The target is an RpiB/LacA/LacB family sugar-phosphate isomerase from Bacteria candidate phyla.

Target sequence: MIYLASDHAGFNLKEIAKQFLDFLEVNYTDLGTDGDEPVDYPDYAKKLVKKMNPKKDKGILFCGTGGGMCVMANRYKGIRAIVGNNEHEVILGRAHNDVNVLCLGGRLTGEKDAKKMIKIFLDTQFLGDNKYKRRIKKLDLK

Starting nanobody, numbered sequentially along the chain: QVQLQESGGGLVQAGGSLRLSCAASGSVVFLVQMGWYRQAPGKQREFVAISVNAHNFLAGSVKGRFTISRDNAKNTVYLQMNSLEPEDTAVYYCNVSLLMRDYWGQGTQVTVSA

Predicted complex (target, then binder):
Amino acid sequence: MIYLASDHAGFNLKEIAKQFLDFLEVNYTDLGTDGDEPVDYPDYAKKLVKKMNPKKDKGILFCGTGGGMCVMANRYKGIRAIVGNNEHEVILGRAHNDVNVLCLGGRLTGEKDAKKMIKIFLDTQFLGDNKYKRRIKKLDLK
Amino acid sequence: QVQLQESGGGLVQAGGSLRLSCAASGSVVFLVQMGWYRQAPGKQREFVAISVNAHNFLAGSVKGRFTISRDNAKNTVYLQMNSLEPEDTAVYYCNVSLLMRDYWGQGTQVTVSA
């Protein structure tokens, strides 16, 4: 399942992402926010990661820069979030680190780049090599 | 739905070369990732080479011997296998990852004799 959430600053980019996912005929669940009224981004990051099965699901979080969403999401065990700044970072995040949450900034990222990064995020496999599996296990140690 | 057709496998002596091909067809929407996995008898399927847009990833055991390339106009990925060793004997599977789903070819046998 694909889950989406945003604060007010990421709302417009989230709506563009939904139109793109509709075009791709991909199912998703939008967890809010629903408009431009100010909200607290940690509430929406929390809502999304609580809905996810980290082993099966993907999440996309939208705020002003993506940074706050990423900080909050990474506080949850099994969540591996990155801020998507370019295609290369998203490729490596998926391939090497099994990233399951992509964070995008509505004030920083244009529609075309967001769509490209989302497609790469959904299409890129984790390589599954032993060294990457070992490193990922260490992320969830206490 | 995505269909994958592999070709190019066979029997070769150690030190020899083979070139594998895999063409993707069906409901394809801009293929980001195409690649190759292999499975030897009694072992788990392992990644061999994966192409993600302009990025290529090769397993350590095949670096310097294998090369991956793509023809995006034909939705086709190639694996050039040089300096083949008996340890490369496996069924080689084409893989496409698309919209969180994995598609696999039926596999092609590669056998490297001493």

All structures and binding outcomes here are predicted by computation, not measured.

## Variant 1: positions 50 and 97

Once Ile50 is changed to Val and Ser97 to Gly, the binder is predicted to grip the target more tightly than the starting design does. In CDR2, Val50 rests on target Leu127 just as isoleucine does. In CDR3, Gly97 gives up serine's hydrogen bond to the target's Asp123 backbone and most of its contact with Gln125. The contacts do not explain the gain, though glycine may ease a close fit. This variant becomes the reference.

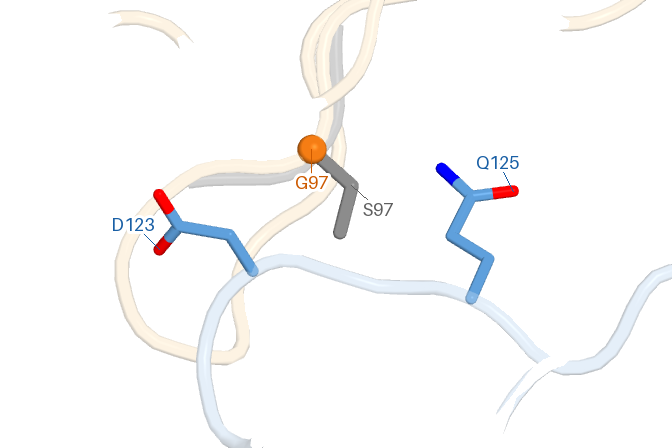
Ser97 to Gly near target Asp123 and Gln125, with the old side chain gray, the new one orange and target residues blue. Here and below, any dashes link polar atoms that lie close in one sampled model; a bond that most other predictions lack is treated as absent in the text.

## Variant 2: CDR2 and position 102

Asn53 to Leu, His55 to Thr, Asn56 to Asp and Asp102 to Glu together yield a predicted gain. Leu53 settles against target Ile120, which asparagine only grazes, a plausible hydrophobic benefit. Thr55 loosens contact with target Ile91, position 56 still has no steady partner, and Glu102 touches target Gln125 without aspartate's hydrogen bond. No mutation can be credited alone, and all four enter the reference.

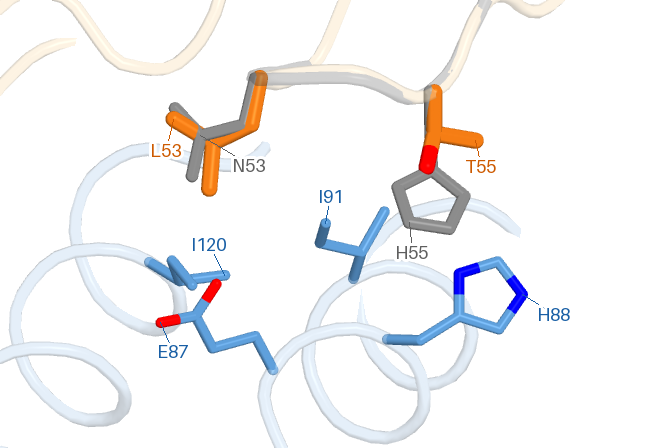
Asn53 to Leu and His55 to Thr, with target Glu87, His88, Ile91 and Ile120.

## Variant 3: positions 97 and 99

Following Gly97 to Ser and Leu99 to Gln, the complex shows impaired binding in the model. Ser97 recovers its hydrogen bond to target Asp123. In CDR3, Leu99 lies against target Leu24, Val26 and Lys119; glutamine loses the lysine contact and brings a polar amide to a greasy patch. Binder Met100 also loses its backbone hydrogen bond with target Leu122, suggesting a disturbed loop. The reference stands.

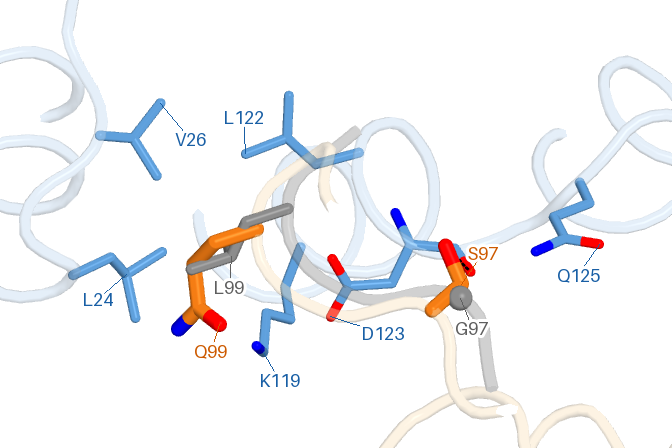
Leu99 to Gln and Gly97 to Ser, with target Leu24, Val26, Lys119, Asp123 and Gln125.

## Variant 4: positions 30, 52, 98 and 99

With Phe30 to Met, Val52 to Asn, Leu98 to Tyr and Leu99 to Tyr, predicted binding worsens sharply. Met30 adds packing on target Lys119, Tyr99 hydrogen-bonds to that lysine, and Tyr98 stays peripheral. Asn52 trades valine's packing on target Thr124 for a hydrogen bond. The added bonds may not repay the cost of placing polar groups beside hydrophobic target Ile91 and Val26. Nothing is kept.

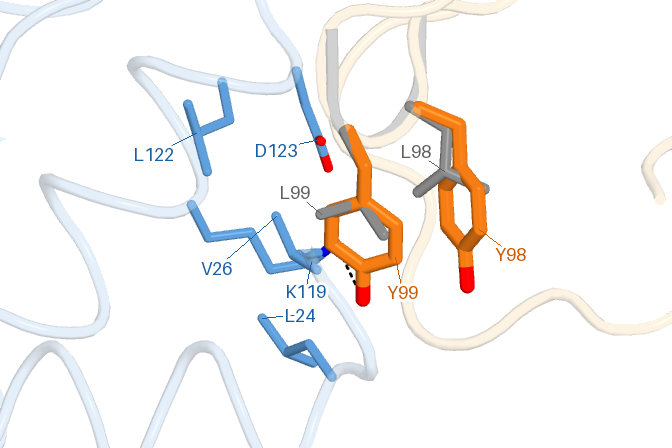
Leu99 to Tyr and Leu98 to Tyr, with target Leu24, Val26, Lys119 and Asp123.

## Variant 5: positions 50 and 99

With Val50 returned to Ile and Leu99 changed to Asn, the binder is expected to hold the target more loosely than the reference does. Ile50 still meets target Leu127. Asn99 hydrogen-bonds to target Lys119 but leaves Val26, while binder Phe30 and Met100 lose their backbone bonds to the target. Poorer anchoring at position 99 is the likelier cause, and the variant is dropped.

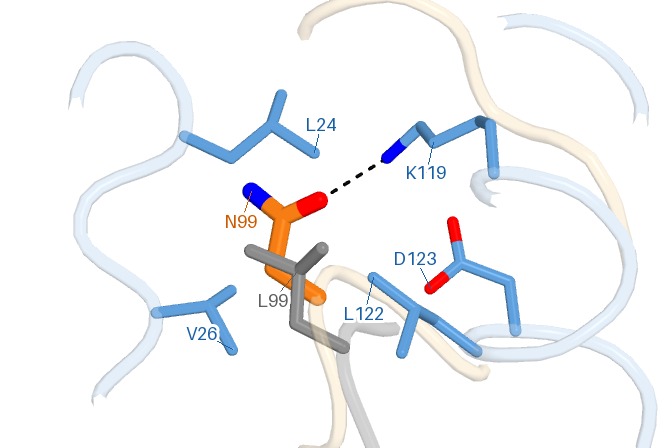
Leu99 to Asn, with target Leu24, Val26, Lys119 and Leu122.

## Variant 6: positions 97 and 98

For Gly97 to Arg with Leu98 to Arg, the computed verdict is a large loss. Where glycine makes little contact, Arg97 presses on target Asp123, Thr124 and Gln125 and bonds to the Leu122 backbone. However, its charge approaches target Lys58 and Arg94, and Arg98 lies near target Lys119. Repulsion and crowding probably outweigh the new contacts, and the reference is unchanged.

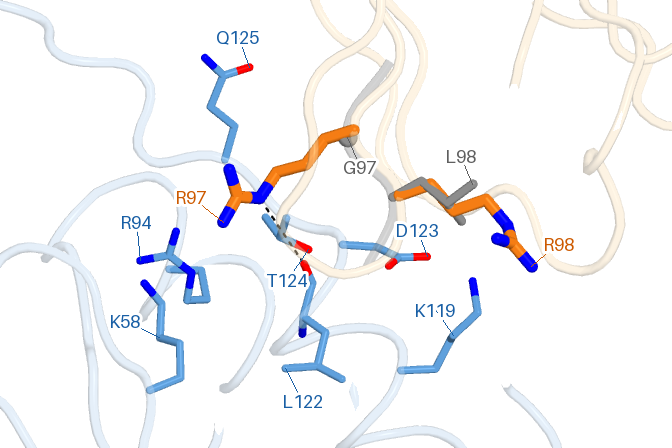
Gly97 to Arg and Leu98 to Arg, with target Lys58, Arg94, Lys119 and Asp123.

## Variant 7: positions 99 and 100

After Leu99 to His and Met100 to Ile, modelled binding is impaired. His99 exchanges packing on target Lys119 for a hydrogen bond. Met100 reaches target Ile2, Asp57, Lys58 and Leu122, whereas isoleucine retains only Ile2 and Leu122, along with the backbone bond. A long, flexible side chain seems to fill this site better than a branched one. Neither mutation is retained.

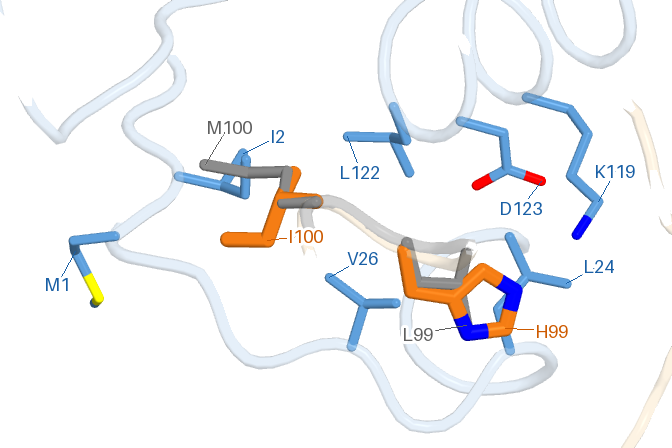
Leu99 to His and Met100 to Ile, with target Ile2, Val26, Lys119 and Leu122.

## Variant 8: positions 97 and 98

Binding with Gly97 to Arg and Leu98 to Lys is predicted to worsen greatly. Lys98 merely brushes target Asp123 and avoids the close approach to Lys119 seen in variant 6. Arg97 again sits near target Lys58 and Arg94, despite bonding to the Leu122 and Thr124 backbones. This shared arginine is the main suspect, although both variants also remove Leu98. The reference stays.

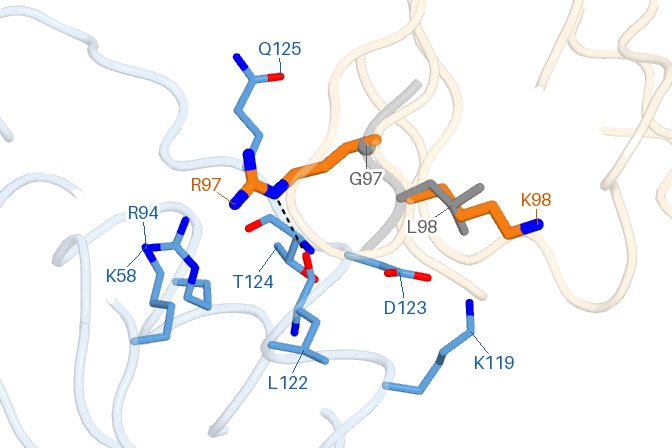
Gly97 to Arg and Leu98 to Lys, with target Lys58, Arg94, Leu122 and Thr124.

## Variant 9: positions 99 and 100

Once Leu99 becomes Val and Met100 becomes Glu, the predicted grip is far looser than that of the reference. Val99 touches target Val26 and Leu122 but loses Leu24, Lys119 and the backbone bond to Asp123. Glu100 abandons all of methionine's contacts, probably because a carboxylate is costly to bury against target Ile2 and Leu122. With both CDR3 anchors disrupted, the variant is set aside.

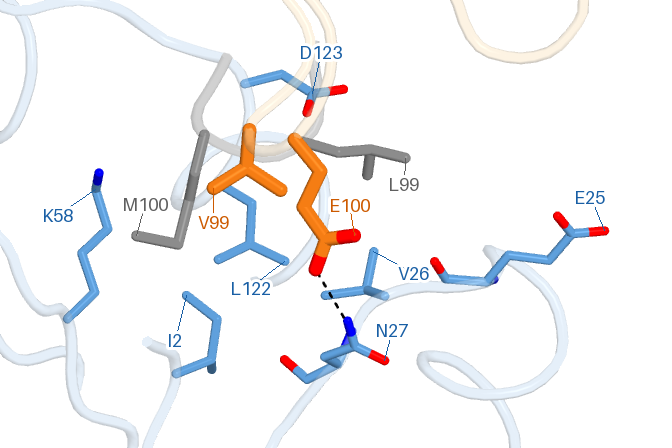
Leu99 to Val and Met100 to Glu, with target Ile2, Val26, Asn27 and Leu122.

## Variant 10: positions 29 and 97

Val29 to Thr with Gly97 to Glu registers as a predicted loss. In CDR1, Thr29 gives up only a faint contact with target Lys119. Glu97 lies against target Asp123 and hydrogen-bonds to Gln125, while binder Glu102 loses its contact there. Since both charges fare poorly at position 97, bulk itself may be the trouble. Neither change is adopted.

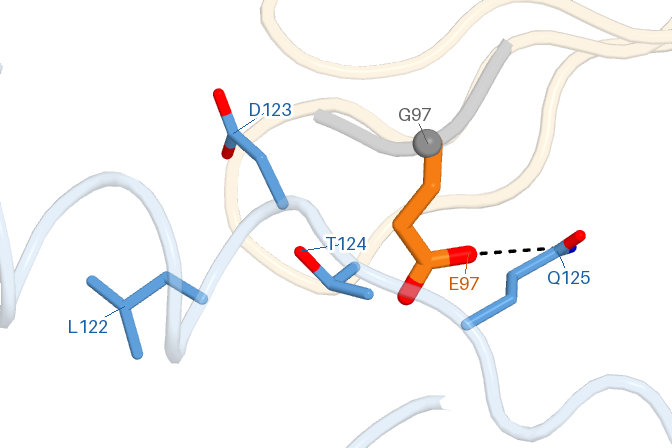
Gly97 to Glu, with target Asp123, Thr124 and Gln125.

## Variant 11: CDR1 and position 97

Following Val29 to Ile, Val32 to Gly, Gln33 to Glu and Gly97 to Glu, the model shows severely impaired binding. Ile29 remains marginal, and Glu33 adds a hydrogen bond to target Gln125. Gly32 forfeits valine's packing on target Ile120 and Asp123, and Glu97 again lies against Asp123. Lost packing and clustered negative charge could both contribute. The reference stands.

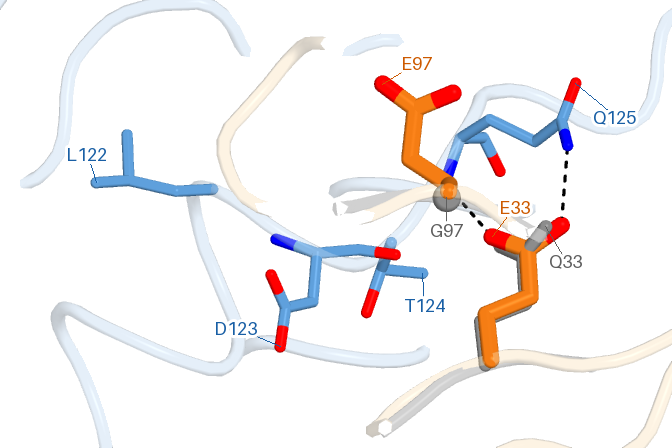
Gln33 to Glu and Gly97 to Glu, with target Asp123, Thr124 and Gln125.

## Variant 12: positions 30 and 95

With Phe30 to Gly and Asn95 to Leu, predicted binding improves. Position 30 bonds to target Lys119 through its backbone, which glycine does without a ring. Leu95, at the base of CDR3, loses asparagine's slight touch on target Gln125. Elsewhere, binder Gln33 gains packing on target Thr124 and framework Phe47 on target Asp129, while Met100 leaves target Asp57. The benefit may come indirectly from how the loops sit. This becomes the reference.

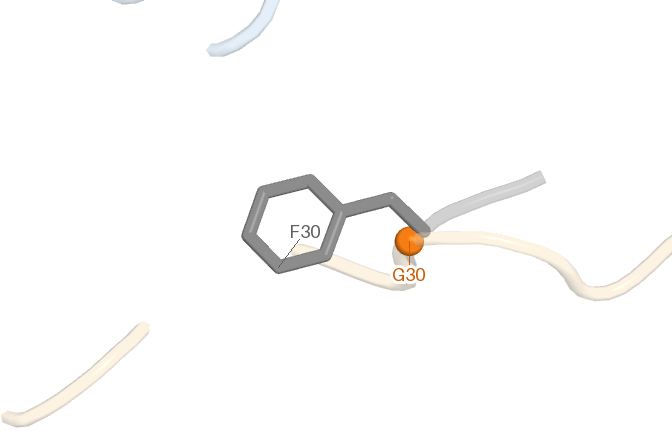
Phe30 to Gly, with no target residue close enough to be drawn.

## Variant 13: positions 30, 52, 53 and 97

Once Gly30 to Arg, Val52 to Ala, Leu53 to Ile and Gly97 to Pro are made, the binder is expected to grip more loosely than the reference. Arg30 keeps the backbone bond, and Ile53 adds target Ile91 to its Ile120 contact. Ala52 appears too short to replace valine against target Ile91 and Thr124, and rigid Pro97 may crowd target Asp123 and Gln125. None is carried forward.

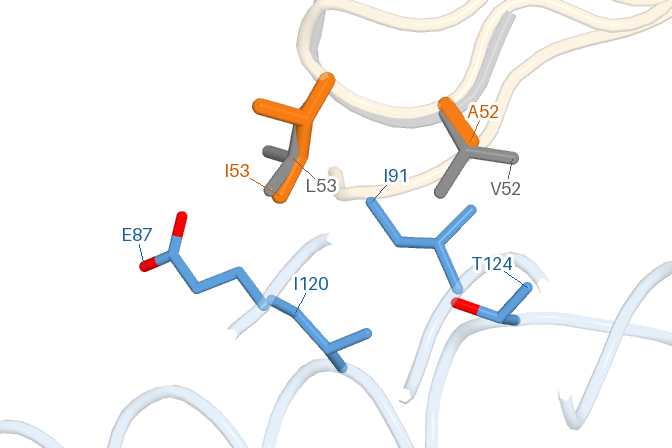
Leu53 to Ile and Val52 to Ala, with target Ile91, Ile120 and Thr124.

## Variant 14: positions 33 and 50

The computed verdict on Gln33 to Ile with Val50 to Gln is a heavy loss. Ile33 packs along target Asp123 to Gln125 but cannot make glutamine's hydrogen bond to the Gln125 backbone. Gln50 puts an amide against target Leu127, and binder Phe47 loses target Asp129. Each site plausibly receives the wrong polarity, and the reference is retained.

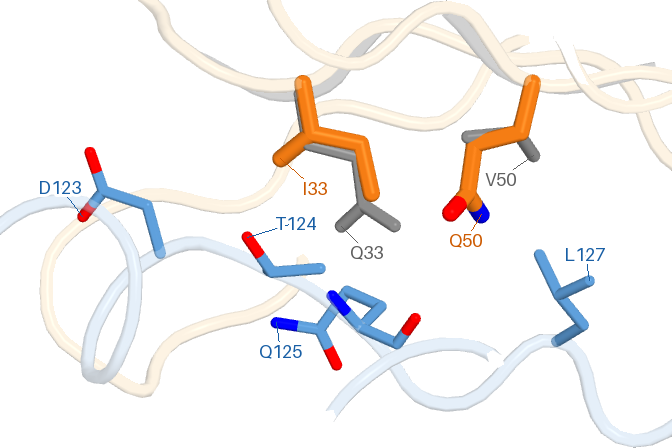
Gln33 to Ile and Val50 to Gln, with target Asp123, Thr124, Gln125 and Leu127.

## Variant 15: positions 30, 53, 55 and 101

Following Gly30 to Ala, Leu53 to Ala, Thr55 to Val and Arg101 to Lys, modelled binding is essentially unchanged. Ala30 preserves the backbone bond, and Lys101, like arginine, scarcely reaches target Gln125. Ala53 lets go of target Ile120, while Val55 adds target His88 to its Ile91 contact. These effects may cancel, or each may be small. The reference stays.

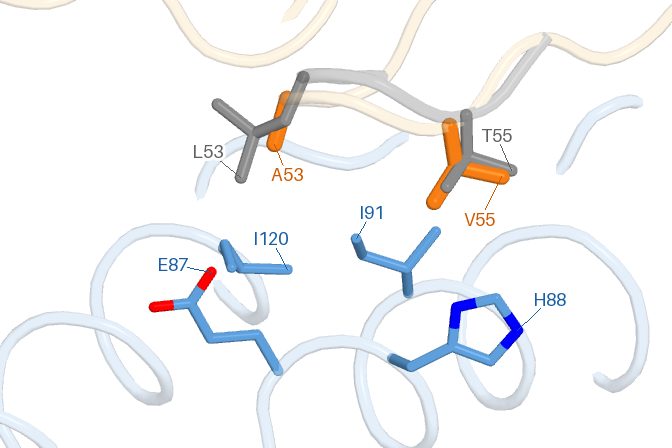
Thr55 to Val and Leu53 to Ala, with target His88, Ile91 and Ile120.

## Variant 16: positions 33, 55, 99 and 100

Binding with Gln33 to His, Thr55 to Leu, Leu99 to Arg and Met100 to Val worsens in the prediction. His33 reproduces glutamine's contacts, and Leu55 adds target His88, though binder Phe57 loses target Ala95. Arg99 no longer packs on target Lys119, and Val100 falls short of target Lys58. Reduced CDR3 packing is a likely cause, and the variant is discarded.

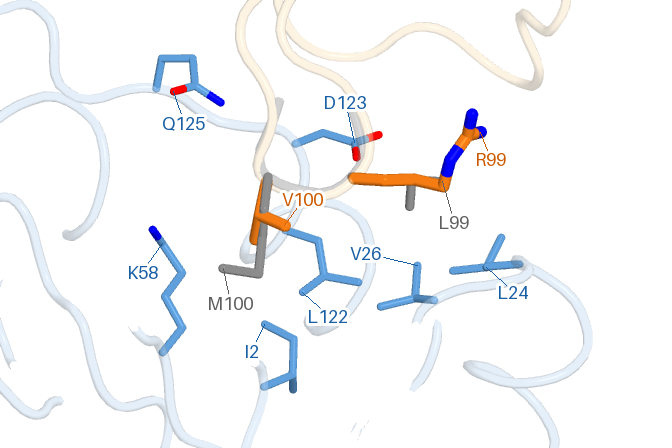
Met100 to Val and Leu99 to Arg, with target Ile2, Val26, Lys58 and Leu122.

## Variant 17: positions 30 and 99

With Gly30 changed to Ser and Leu99 to Pro, the predicted grip is looser than that of the reference. Ser30 loses the backbone bond to target Lys119. Pro99 still meets target Val26 but leaves Lys119 and loses the backbone bond to Asp123, as expected of a residue without an amide hydrogen. Either loss could matter, and neither mutation is kept.

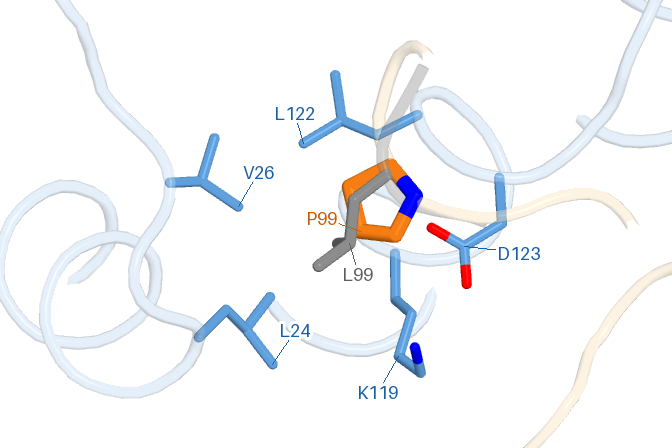
Leu99 to Pro, with target Leu24, Val26, Lys119 and Asp123.

## The final design

Variant 12 is the best overall, with a confidently modelled interface and far better predicted binding than the start. It carries Phe30 to Gly, Ile50 to Val, Asn53 to Leu, His55 to Thr, Asn56 to Asp, Asn95 to Leu, Ser97 to Gly and Asp102 to Glu.

Final sequence: QVQLQESGGGLVQAGGSLRLSCAASGSVVGLVQMGWYRQAPGKQREFVAVSVLATDFLAGSVKGRFTISRDNAKNTVYLQMNSLEPEDTAVYYCLVGLLMREYWGQGTQVTVSA

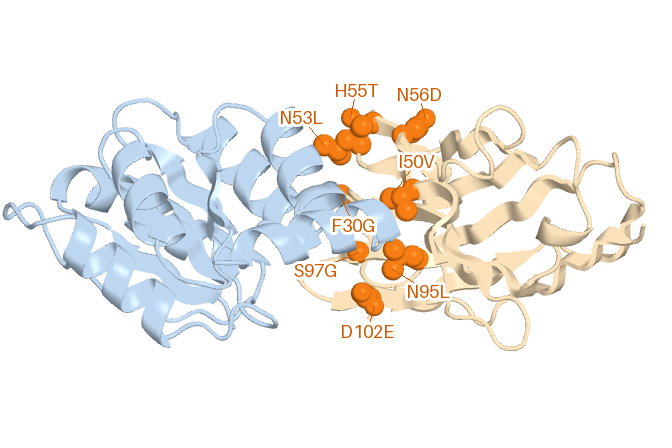
The final complex, with the target pale blue, the binder pale orange and side chains that differ from the start as orange spheres.

## What the target wants

Every variant combines mutations, so preferences at single positions are inferences. The predictions favor leucine at binder position 99, against target Val26 and Lys119, and methionine at 100, against target Ile2, Lys58 and Leu122, with their backbones bonded to target Asp123 and Leu122. They favor glycine at 97, glycine or perhaps alanine at 30, and a hydrogen-bonding glutamine at 33, facing the target's Gln125 backbone.

Valines at binder positions 32, 50 and 52 suit target Ile120, Leu127 and Ile91, respectively. Binder Phe47 and Phe57, never varied, extend the cover over target Leu127 and the helix bearing Ile91, while positions 53 and 55 appear more tolerant.

The predictions discourage bulk at binder position 97, especially positive charge near target Lys58 and Arg94, along with shortened hydrophobic anchors and broken backbone bonds. Polar substitutions on the hydrophobic patches are also disfavored, even when they add a hydrogen bond.